User: A lysine projects from the helical face that this nanobody covers on its target, a bacterial EthD family reductase.

Target: MIKVTVFYGNEEGKSFNMDYYVNTHMPLVQERLTPFGMRYYNVEQGISDTDPNAPPMYVAVGYLLFNDVDGVHEGFKTHGRELVGDVKNFTDIEPKFLISELVA

Starting nanobody: DVQLVESGGGLVQAGGSLGLSCAASGTTFSSAIMGWYRQAPGKQREMVATSFSSGRTKYADSAKGRFTISRDNAKNTVYLQMNSLKPEDTAVYYCNYFAFSSSGTLDDYWGQGTQVTVSS

Predicted complex (target, then binder):
């Protein structure tokens, strides 16, 4: 199983529209990428650092689960312009991406 | 920056064979989708063969059984062996590199192309 993790950093002066992300962007991502082996997604809202009194490093984190890495790359080759291009509609934070394998 | 340099194109008689290569620089080749595409005069560019980072391959119906894509990750090079060539295989052949970067950029790079001409 392959996971694509999307990090939205906690940056001063930047905004993140969680309602759009959850209700518009991520459903669109699932619709476009399901044919390429995407199984499901999760969304997390940052609440704190490991110190509960410190702000979180990330305001939001998204997870996409795929059957394999070929589906990730083929899906983003096909639909990536639309999906990455939609980011400006909910945030001015530059996302960071990690592609990883589930080993446990 | 990623640069792709194709070589091996030329003129060949129908039924002949030709080997294309594409060397990539400026990136790690092993995690990318590499592909060969072709464009005949007056036609749209079409996929011929794809090499996935997993080692899986995919071919257009027109290429199956005659063409073989392979890669050498140590040399950052992808190859297309073309056998039993037909006049309809005449086209400019393009190497393609695709990767999804950690910054959310879509790295979709193309070579300048190499001409393959198959005479009847």
């Amino acid at each position: 199983m392959i996971k694509v993790t999307v990090f939205y950093g906690n940056e001063e002066g930047k905004s993140f529209n969680m309602d759009y992300y959850v209700n518009t962007h991520m459903p669109l991502v699932q619709e476009r990428l399901t044919p390429f082996g995407m199984r499901y997604y999760n969304v997390e809202q940052g609440i704190s650092d490991t110190d509960p009194n410190a702000p979180p490093m990330y305001v939001a984190v998204g997870y996409l689960l795929f059957n394999d890495v070929d589906g990730v790359h083929e899906g983003f080759k096909t639909h990536g312009r639309e999906l990455v291009g939609d980011v400006k509609n909910f945030t001015d934070i530059e996302p960071k991406f990690l592609i990883s394998e589930l080993v446990a | 920056d990623v640069q792709l340099v194709e070589s091996g194109g030329g003129l060949v008689q129908a039924g002949g064979s030709l080997g294309l290569s594409c060397a990539a620089s400026g990136t790690t080749f092993s995690s990318a989708i590499m592909g060969w595409y072709r464009q005949a005069p007056g036609k749209q560019r079409e996929m011929v063969a794809t090499s996935f980072s997993s080692g899986r391959t995919k071919y257009a119906d027109s290429a199956k059984g005659r063409f073989t894509i392979s890669r050498d990750n140590a040399k950052n090079t992808v190859y297309l062996q073309m056998n039993s060539l037909k006049p309809e295989d005449t086209a400019v052949y393009y190497c393609n590199y695709f990767a999804f970067s950690s910054s959310g950029t879509l790295d979709d790079y193309w070579g300048q192309g190499t001409q393959v001409t198959v005479s009847s």

How do they meet?

Reply: Every structure and outcome here is computed, so the effects are plausible but unmeasured. Numbering runs sequentially along each chain, with no antibody scheme.

That lysine is target Lys77, which forms a salt bridge with binder Asp108, hydrogen-bonds to binder Asn96 and lies against binder Phe98. The nanobody's CDR3 loop also reaches target Phe76 and Phe97, CDR1 meets target His73, and CDR2 faces target Asp70 and Glu74. Each step mutates the running best, initially this nanobody.

User: Would Phe100Asn + Leu106Tyr be a step backward for this binder?

Reply: Yes, predicted binding worsens greatly. Binder Phe100 rests on target Phe76 and Phe97, and binder Leu106 on target Gly80 and Arg81. The variant has no reliable placement, though polar asparagine probably suits that aromatic patch poorly.

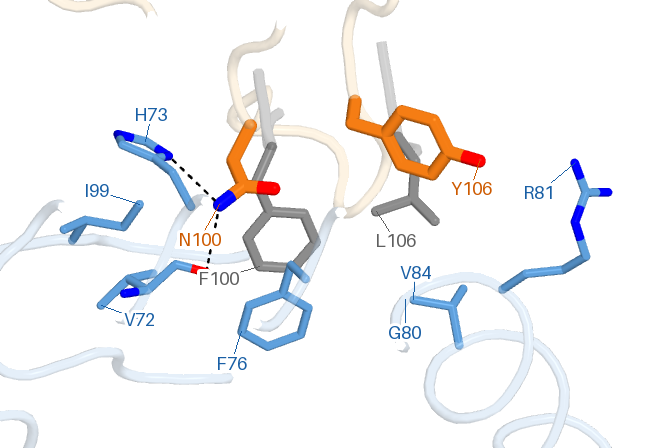
Phe100Asn + Leu106Tyr, with old side chains gray, new ones orange and target residues, including Phe76, Gly80 and Arg81, blue. Only one of the repeated predictions is pictured each time, with dashes for its possible hydrogen bonds; the text goes by what most predictions agree on, which may be fewer bonds.

User: Is the Phe52Met + Ser102Asp variant predicted to bind worse than the running best?

Reply: Yes, worse. Methionine keeps phenylalanine's contacts with target Asp70 and Glu74, and aspartate keeps serine's backbone hydrogen bond to target Phe97. The contacts leave the loss unexplained.

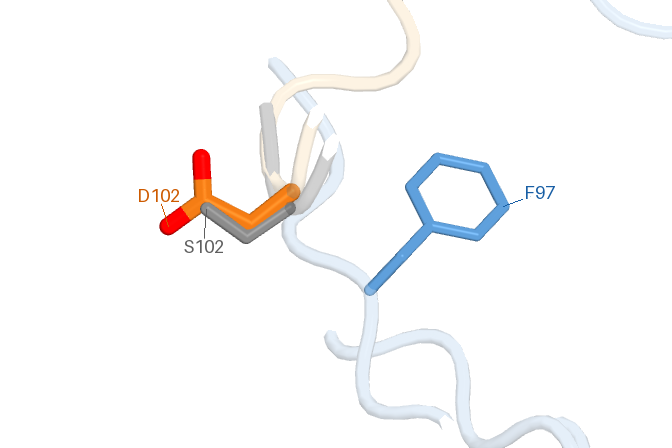
Ser102Asp beside target Phe97.

User: Weaker or stronger: the binder with Ser54His + Leu106Asp?

Reply: Much weaker, as modelled, with no dependable pose. Binder Ser54 hydrogen-bonds to target Asp70, where histidine may be too bulky, while aspartate lacks the greasy surface that leucine lays against target Gly80 and Arg81.

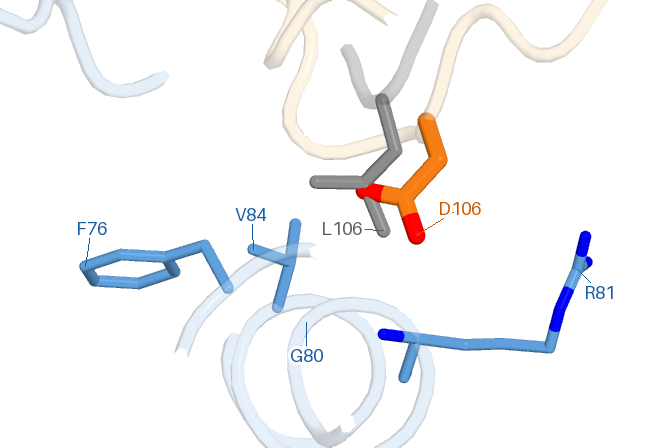
Leu106Asp near target Gly80, Arg81 and Val84.

User: Would Phe52Asn + Asp108Tyr set the binder back?

Reply: Yes, computed binding falls sharply. The new contacts are uncertain, but the mutations remove both the ring lying on target Asp70 and Glu74 and the charge paired with target Lys77. Either loss could matter.

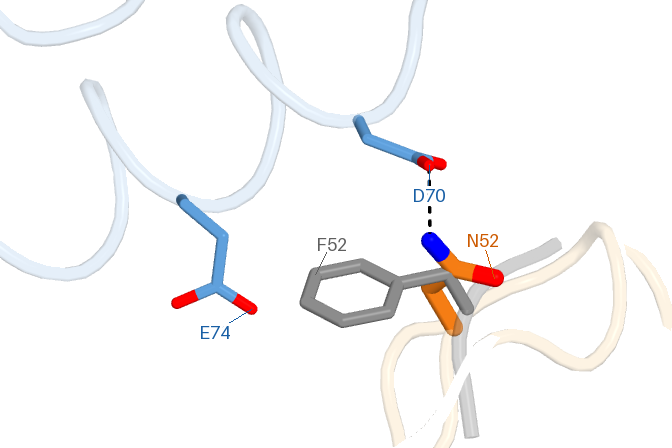
Phe52Asn with target Asp70 and Glu74.

User: Does Ser53Gly + Ser103Val fare worse than the running best?

Reply: No, they're comparable in predicted binding. Binder position 53 goes from grazing target His73 to grazing target Asp70, and position 103 still only brushes target Pro95, Lys96 and Phe97. Such marginal contacts probably contribute little. The starting design remains the running best.

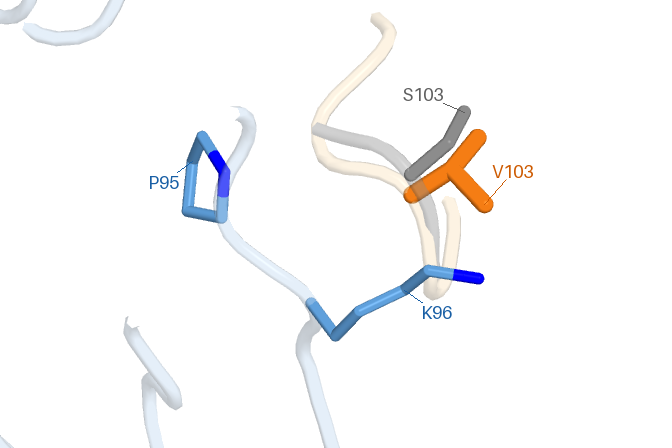
Ser103Val beside target Pro95 and Lys96.

User: Weaker or stronger with Phe100Met + Asp108Ala?

Reply: Far weaker in the prediction, and without a trustworthy pose. Methionine stays hydrophobic and might still suit target Phe76 and Phe97, whereas alanine cannot form the salt bridge to target Lys77. This step does not separate their effects.

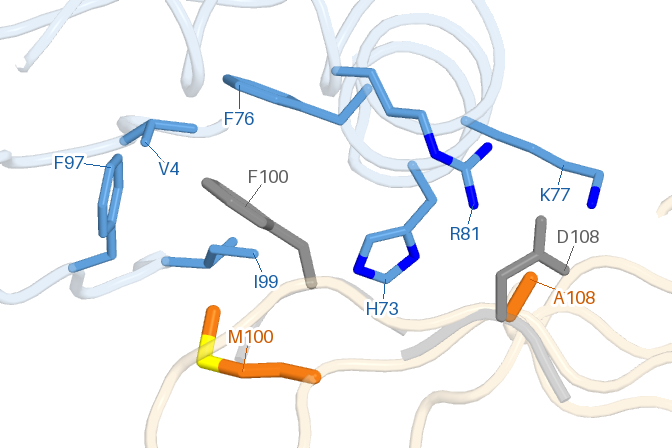
Phe100Met + Asp108Ala laid onto the earlier pose, near target Phe76, Lys77 and Phe97.

User: Would Ser54Leu + Lys58Arg be a step backward?

Reply: Yes, modelled binding worsens. Leucine lacks the hydroxyl that bonds to target Asp70. Arginine could in principle preserve lysine's salt bridge with target Glu74, but the placement is too uncertain to tell.

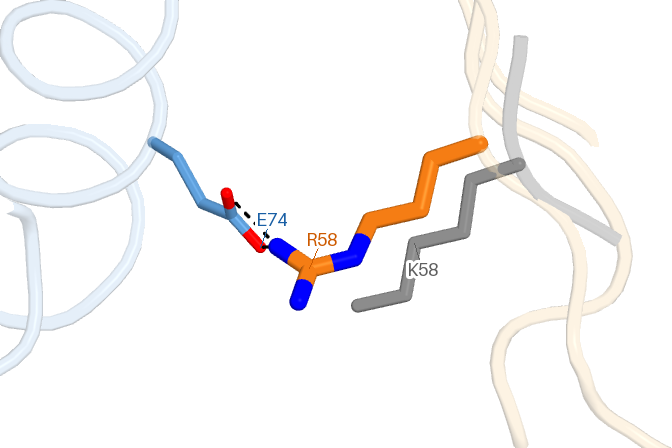
Lys58Arg with target Glu74.

User: Is the Leu106Tyr + Asp108Ser variant worse than the running best?

Reply: Yes, it is expected to bind far worse. No clear pose emerges. Serine gives up the charge facing target Lys77, and tyrosine may fit poorly in leucine's place against target Gly80 and Arg81.

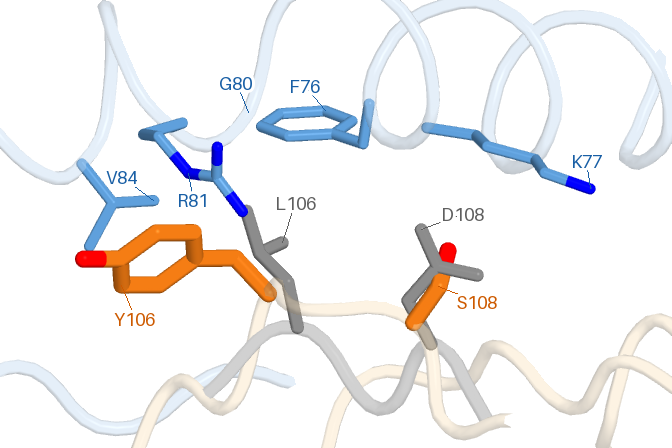
Leu106Tyr + Asp108Ser near target Lys77, Gly80 and Arg81.

User: Weaker or stronger: the binder with Ser54Asn + Ser102Glu?

Reply: Weaker, by prediction, with its contacts unresolved. Binder Ser54 bonds to target Asp70, and asparagine may have the wrong reach. Binder Ser102 bonds to target Phe97 through the backbone, which glutamate need not prevent.

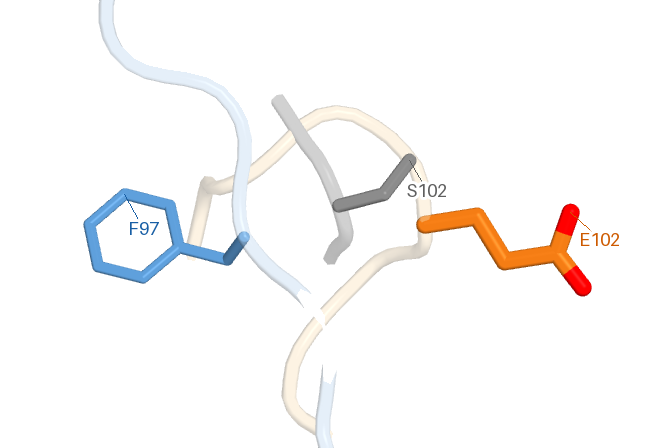
Ser102Glu overlaid on the earlier pose, beside target Phe97.

User: Would Ser54Tyr + Phe100Asp lose ground?

Reply: Yes, predicted binding drops steeply. The variant cannot be placed reliably. A charge against target Phe76 and Phe97 is probably costly, and tyrosine may crowd the spot where serine bonds to target Asp70.

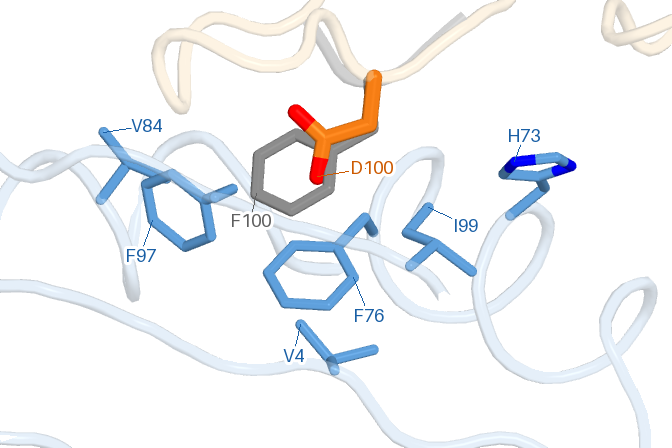
Phe100Asp laid onto the earlier pose, among target Phe76, Val84 and Phe97.

User: Does Ser31Gln + Phe100Arg do worse than the running best?

Reply: Yes, far worse in modelled binding, with no settled pose. Binder Ser31 only skims target His73, so the likelier cause is charged arginine replacing the ring against target Phe76 and Phe97.

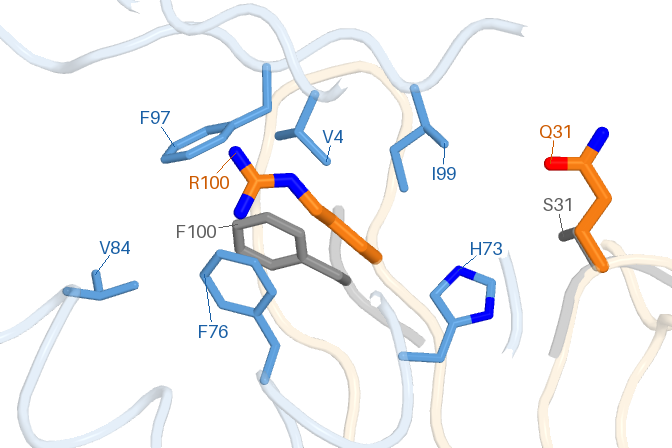
Ser31Gln + Phe100Arg overlaid on the earlier pose, near target His73, Phe76 and Phe97.

User: Weaker or stronger with Ser31Val + Ile33Leu?

Reply: Stronger, as predicted, and this becomes the running best. Valine, like serine, hardly reaches target His73. Leucine keeps isoleucine's contact with that histidine and adds target Lys77, perhaps because it branches farther from the backbone, though neither mutation is tested alone. Binder Asp108 also gains packing against target Lys77, while binder Leu106 loses target Arg81.

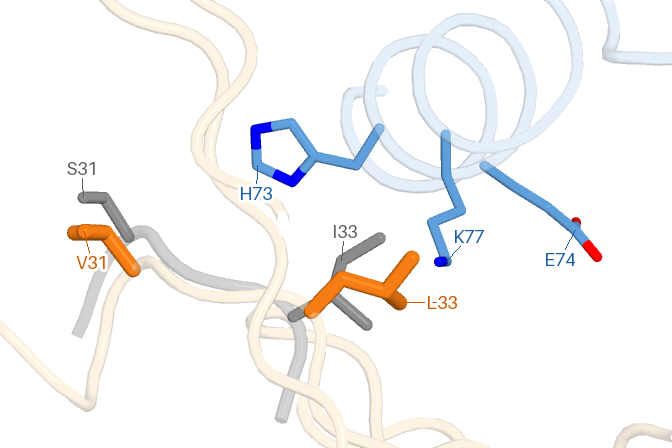
Ser31Val + Ile33Leu with target His73, Glu74 and Lys77.

User: Would Leu33Val + Phe98Ile be a step backward?

Reply: Yes, a large one for computed binding. Both original residues press against target His73 and Lys77, and binder Phe98 also meets target Phe76. The new arrangement is uncertain, but smaller side chains plausibly leave gaps.

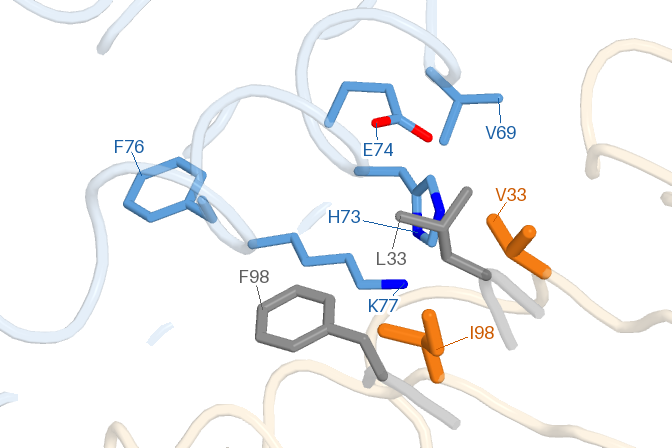
Leu33Val + Phe98Ile near target His73, Phe76 and Lys77.

User: Is the Phe52Gln + Ser103His variant worse than the running best?

Reply: Yes, its predicted binding is much worse. Glutamine keeps target Asp70 and adds a hydrogen bond to target His73, but loses the ring's contact with target Glu74. Histidine still brushes target Glu94 and Pro95, but no longer Lys96 or Phe97. New packing, binder Arg56 on target Asp70 and binder Leu106 on target Phe76, apparently fails to compensate.

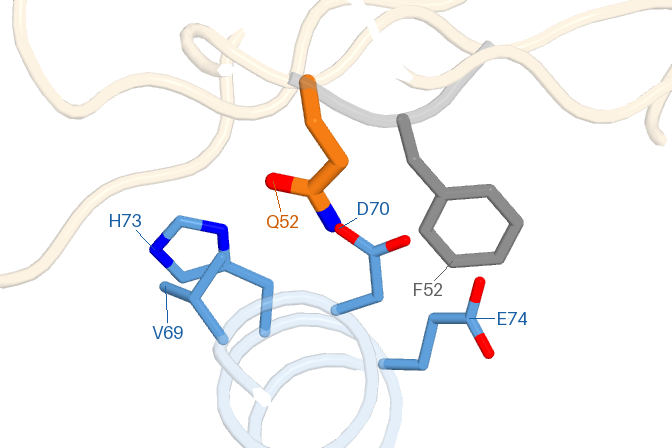
Phe52Gln with target Asp70, His73 and Glu74.

User: Weaker or stronger: the binder with Leu33Ser + Ser53Thr?

Reply: Much weaker, as computed, and lacking a credible pose. Binder Ser53 only grazes target Val69, Asp70 and His73, so losing leucine's packing against target His73 and Lys77 seems the larger problem.

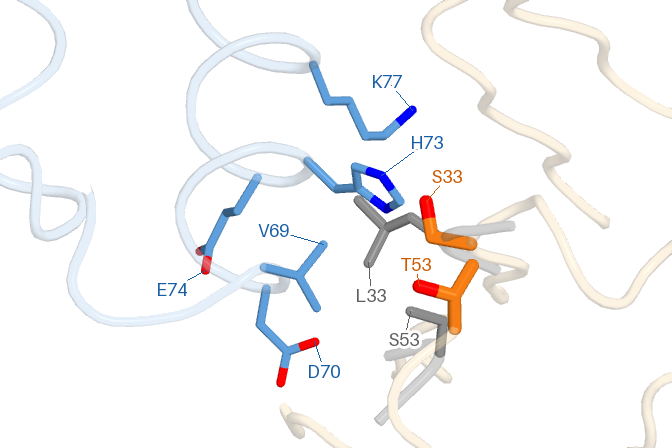
Leu33Ser + Ser53Thr near target Asp70, His73 and Lys77.

User: Would Ser53Asn + Ala99Asn set the binder back?

Reply: No, it is a predicted step forward, and both mutations join the running best. Binder position 53 loses its faint contacts, and position 99 has no steady target partner before or after. Elsewhere, binder Tyr37 gains target Lys77 and binder Leu106 trades target Val84 for Arg81, while binder Phe98 and Asp108 stop packing against target His73 and Lys77, respectively. These shifts do not clearly explain the gain; loop shape might.

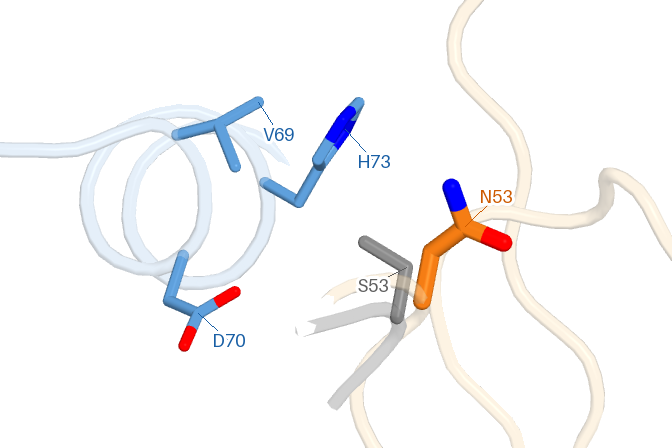
Ser53Asn with target Val69, Asp70 and His73.

User: Does Ser102Trp + Asp108Gln fare worse than the running best?

Reply: Yes, modelled binding is far worse. Tryptophan keeps the backbone bond to target Phe97 and adds packing on target Lys96. Glutamine, however, replaces salt bridges to target Lys77 and Arg81 with a hydrogen bond to Lys77, and binder Tyr37 loses that lysine. The missing charge is the likeliest cause.

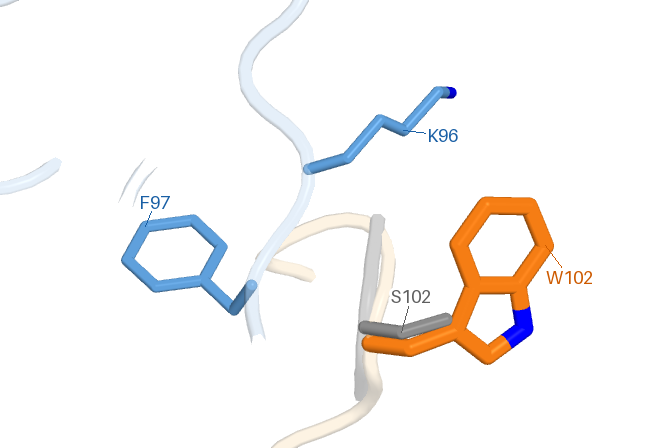
Ser102Trp beside target Lys96 and Phe97.

User: Weaker or stronger with Arg56Asn + Phe100Met?

Reply: Stronger in the prediction, so both are carried forward. Asparagine exchanges arginine's salt bridges with target Asp68 and Asp70 for a hydrogen bond to Asp70, and methionine keeps the contacts with target Phe76 and Phe97. Binder Lys58, Ser103 and Asp108 gain packing on target Glu74, Glu94 and Arg81, respectively, while binder Tyr37 loses target Lys77. Neither mutation earns sole credit, but the result suggests that Asp108Ala drove the earlier loss with Phe100Met.

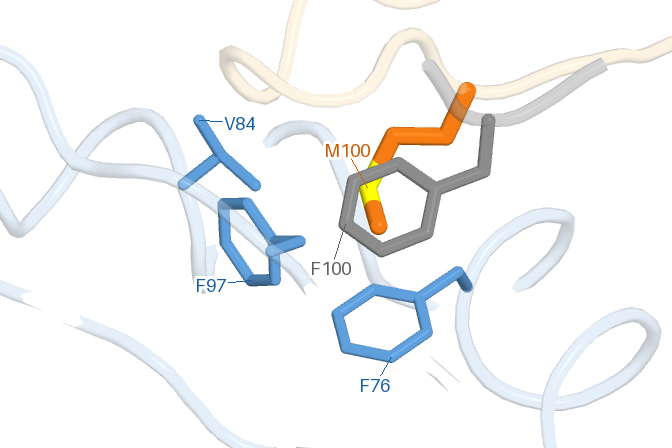
Phe100Met among target Phe76, Val84 and Phe97.

User: Would Ala32Leu + Leu33Lys be a step backward?

Reply: Yes, expected binding worsens greatly. Binder position 32 loses target His73, and position 33 trades packing on target His73 and Lys77 for a salt bridge with target Glu74. Binder Lys58 loses that glutamate, so the new bridge seems merely to replace an old one. Binder Tyr37 regains target Lys77, but binder Asp108 loses packing on target Arg81.

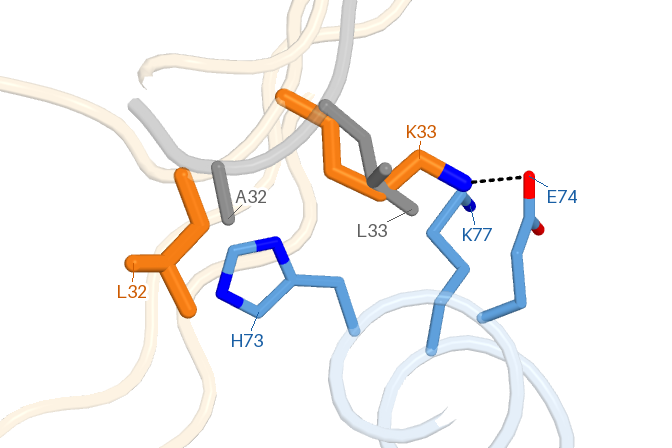
Ala32Leu + Leu33Lys near target His73, Glu74 and Lys77.

User: Which design comes out best overall?

Reply: The one carrying Ser31Val + Ile33Leu + Ser53Asn + Arg56Asn + Ala99Asn + Phe100Met, which has a confidently modelled interface and is predicted to bind far better than the start.

Its sequence: DVQLVESGGGLVQAGGSLGLSCAASGTTFSVALMGWYRQAPGKQREMVATSFNSGNTKYADSAKGRFTISRDNAKNTVYLQMNSLKPEDTAVYYCNYFNMSSSGTLDDYWGQGTQVTVSS

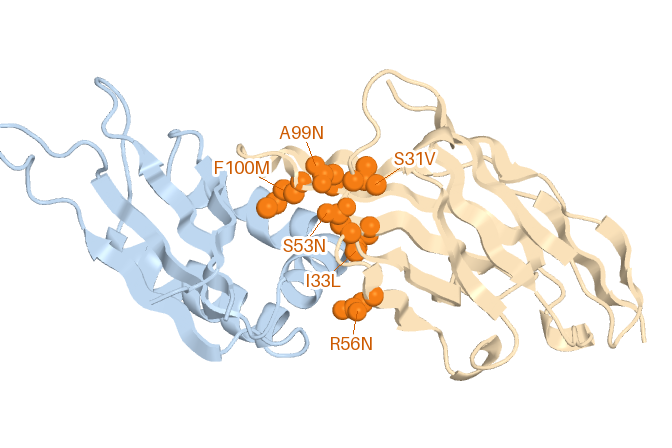
The whole final complex, target pale blue and binder pale orange, with side chains that differ from the start as orange spheres.

User: What does this target want from a binder?

Reply: Since mutations come in pairs, preferences at single positions are inferences. The predictions favor a hydrophobic center: binder Leu33 against target His73 and Lys77, binder Phe98 against target Phe76 and Lys77, methionine or phenylalanine at binder position 100 against target Phe76 and Phe97, and binder Leu106 over target Gly80 and Arg81.

Around it, they favor binder Asp108 paired with target Lys77 and Arg81, binder Lys58 paired with target Glu74, and the ring of binder Phe52 across target Asp70 and Glu74. Small polar side chains, binder Ser54 and Asn56, hydrogen-bond to target Asp70, and binder Ser102 holds target Phe97 backbone to backbone.

On the binder, the predictions argue against removing the negative charge at 108, putting polar or charged residues at 33 or 100, giving up the rings at 52 or 98, enlarging Ser54, or replacing Leu106 with tyrosine or aspartate.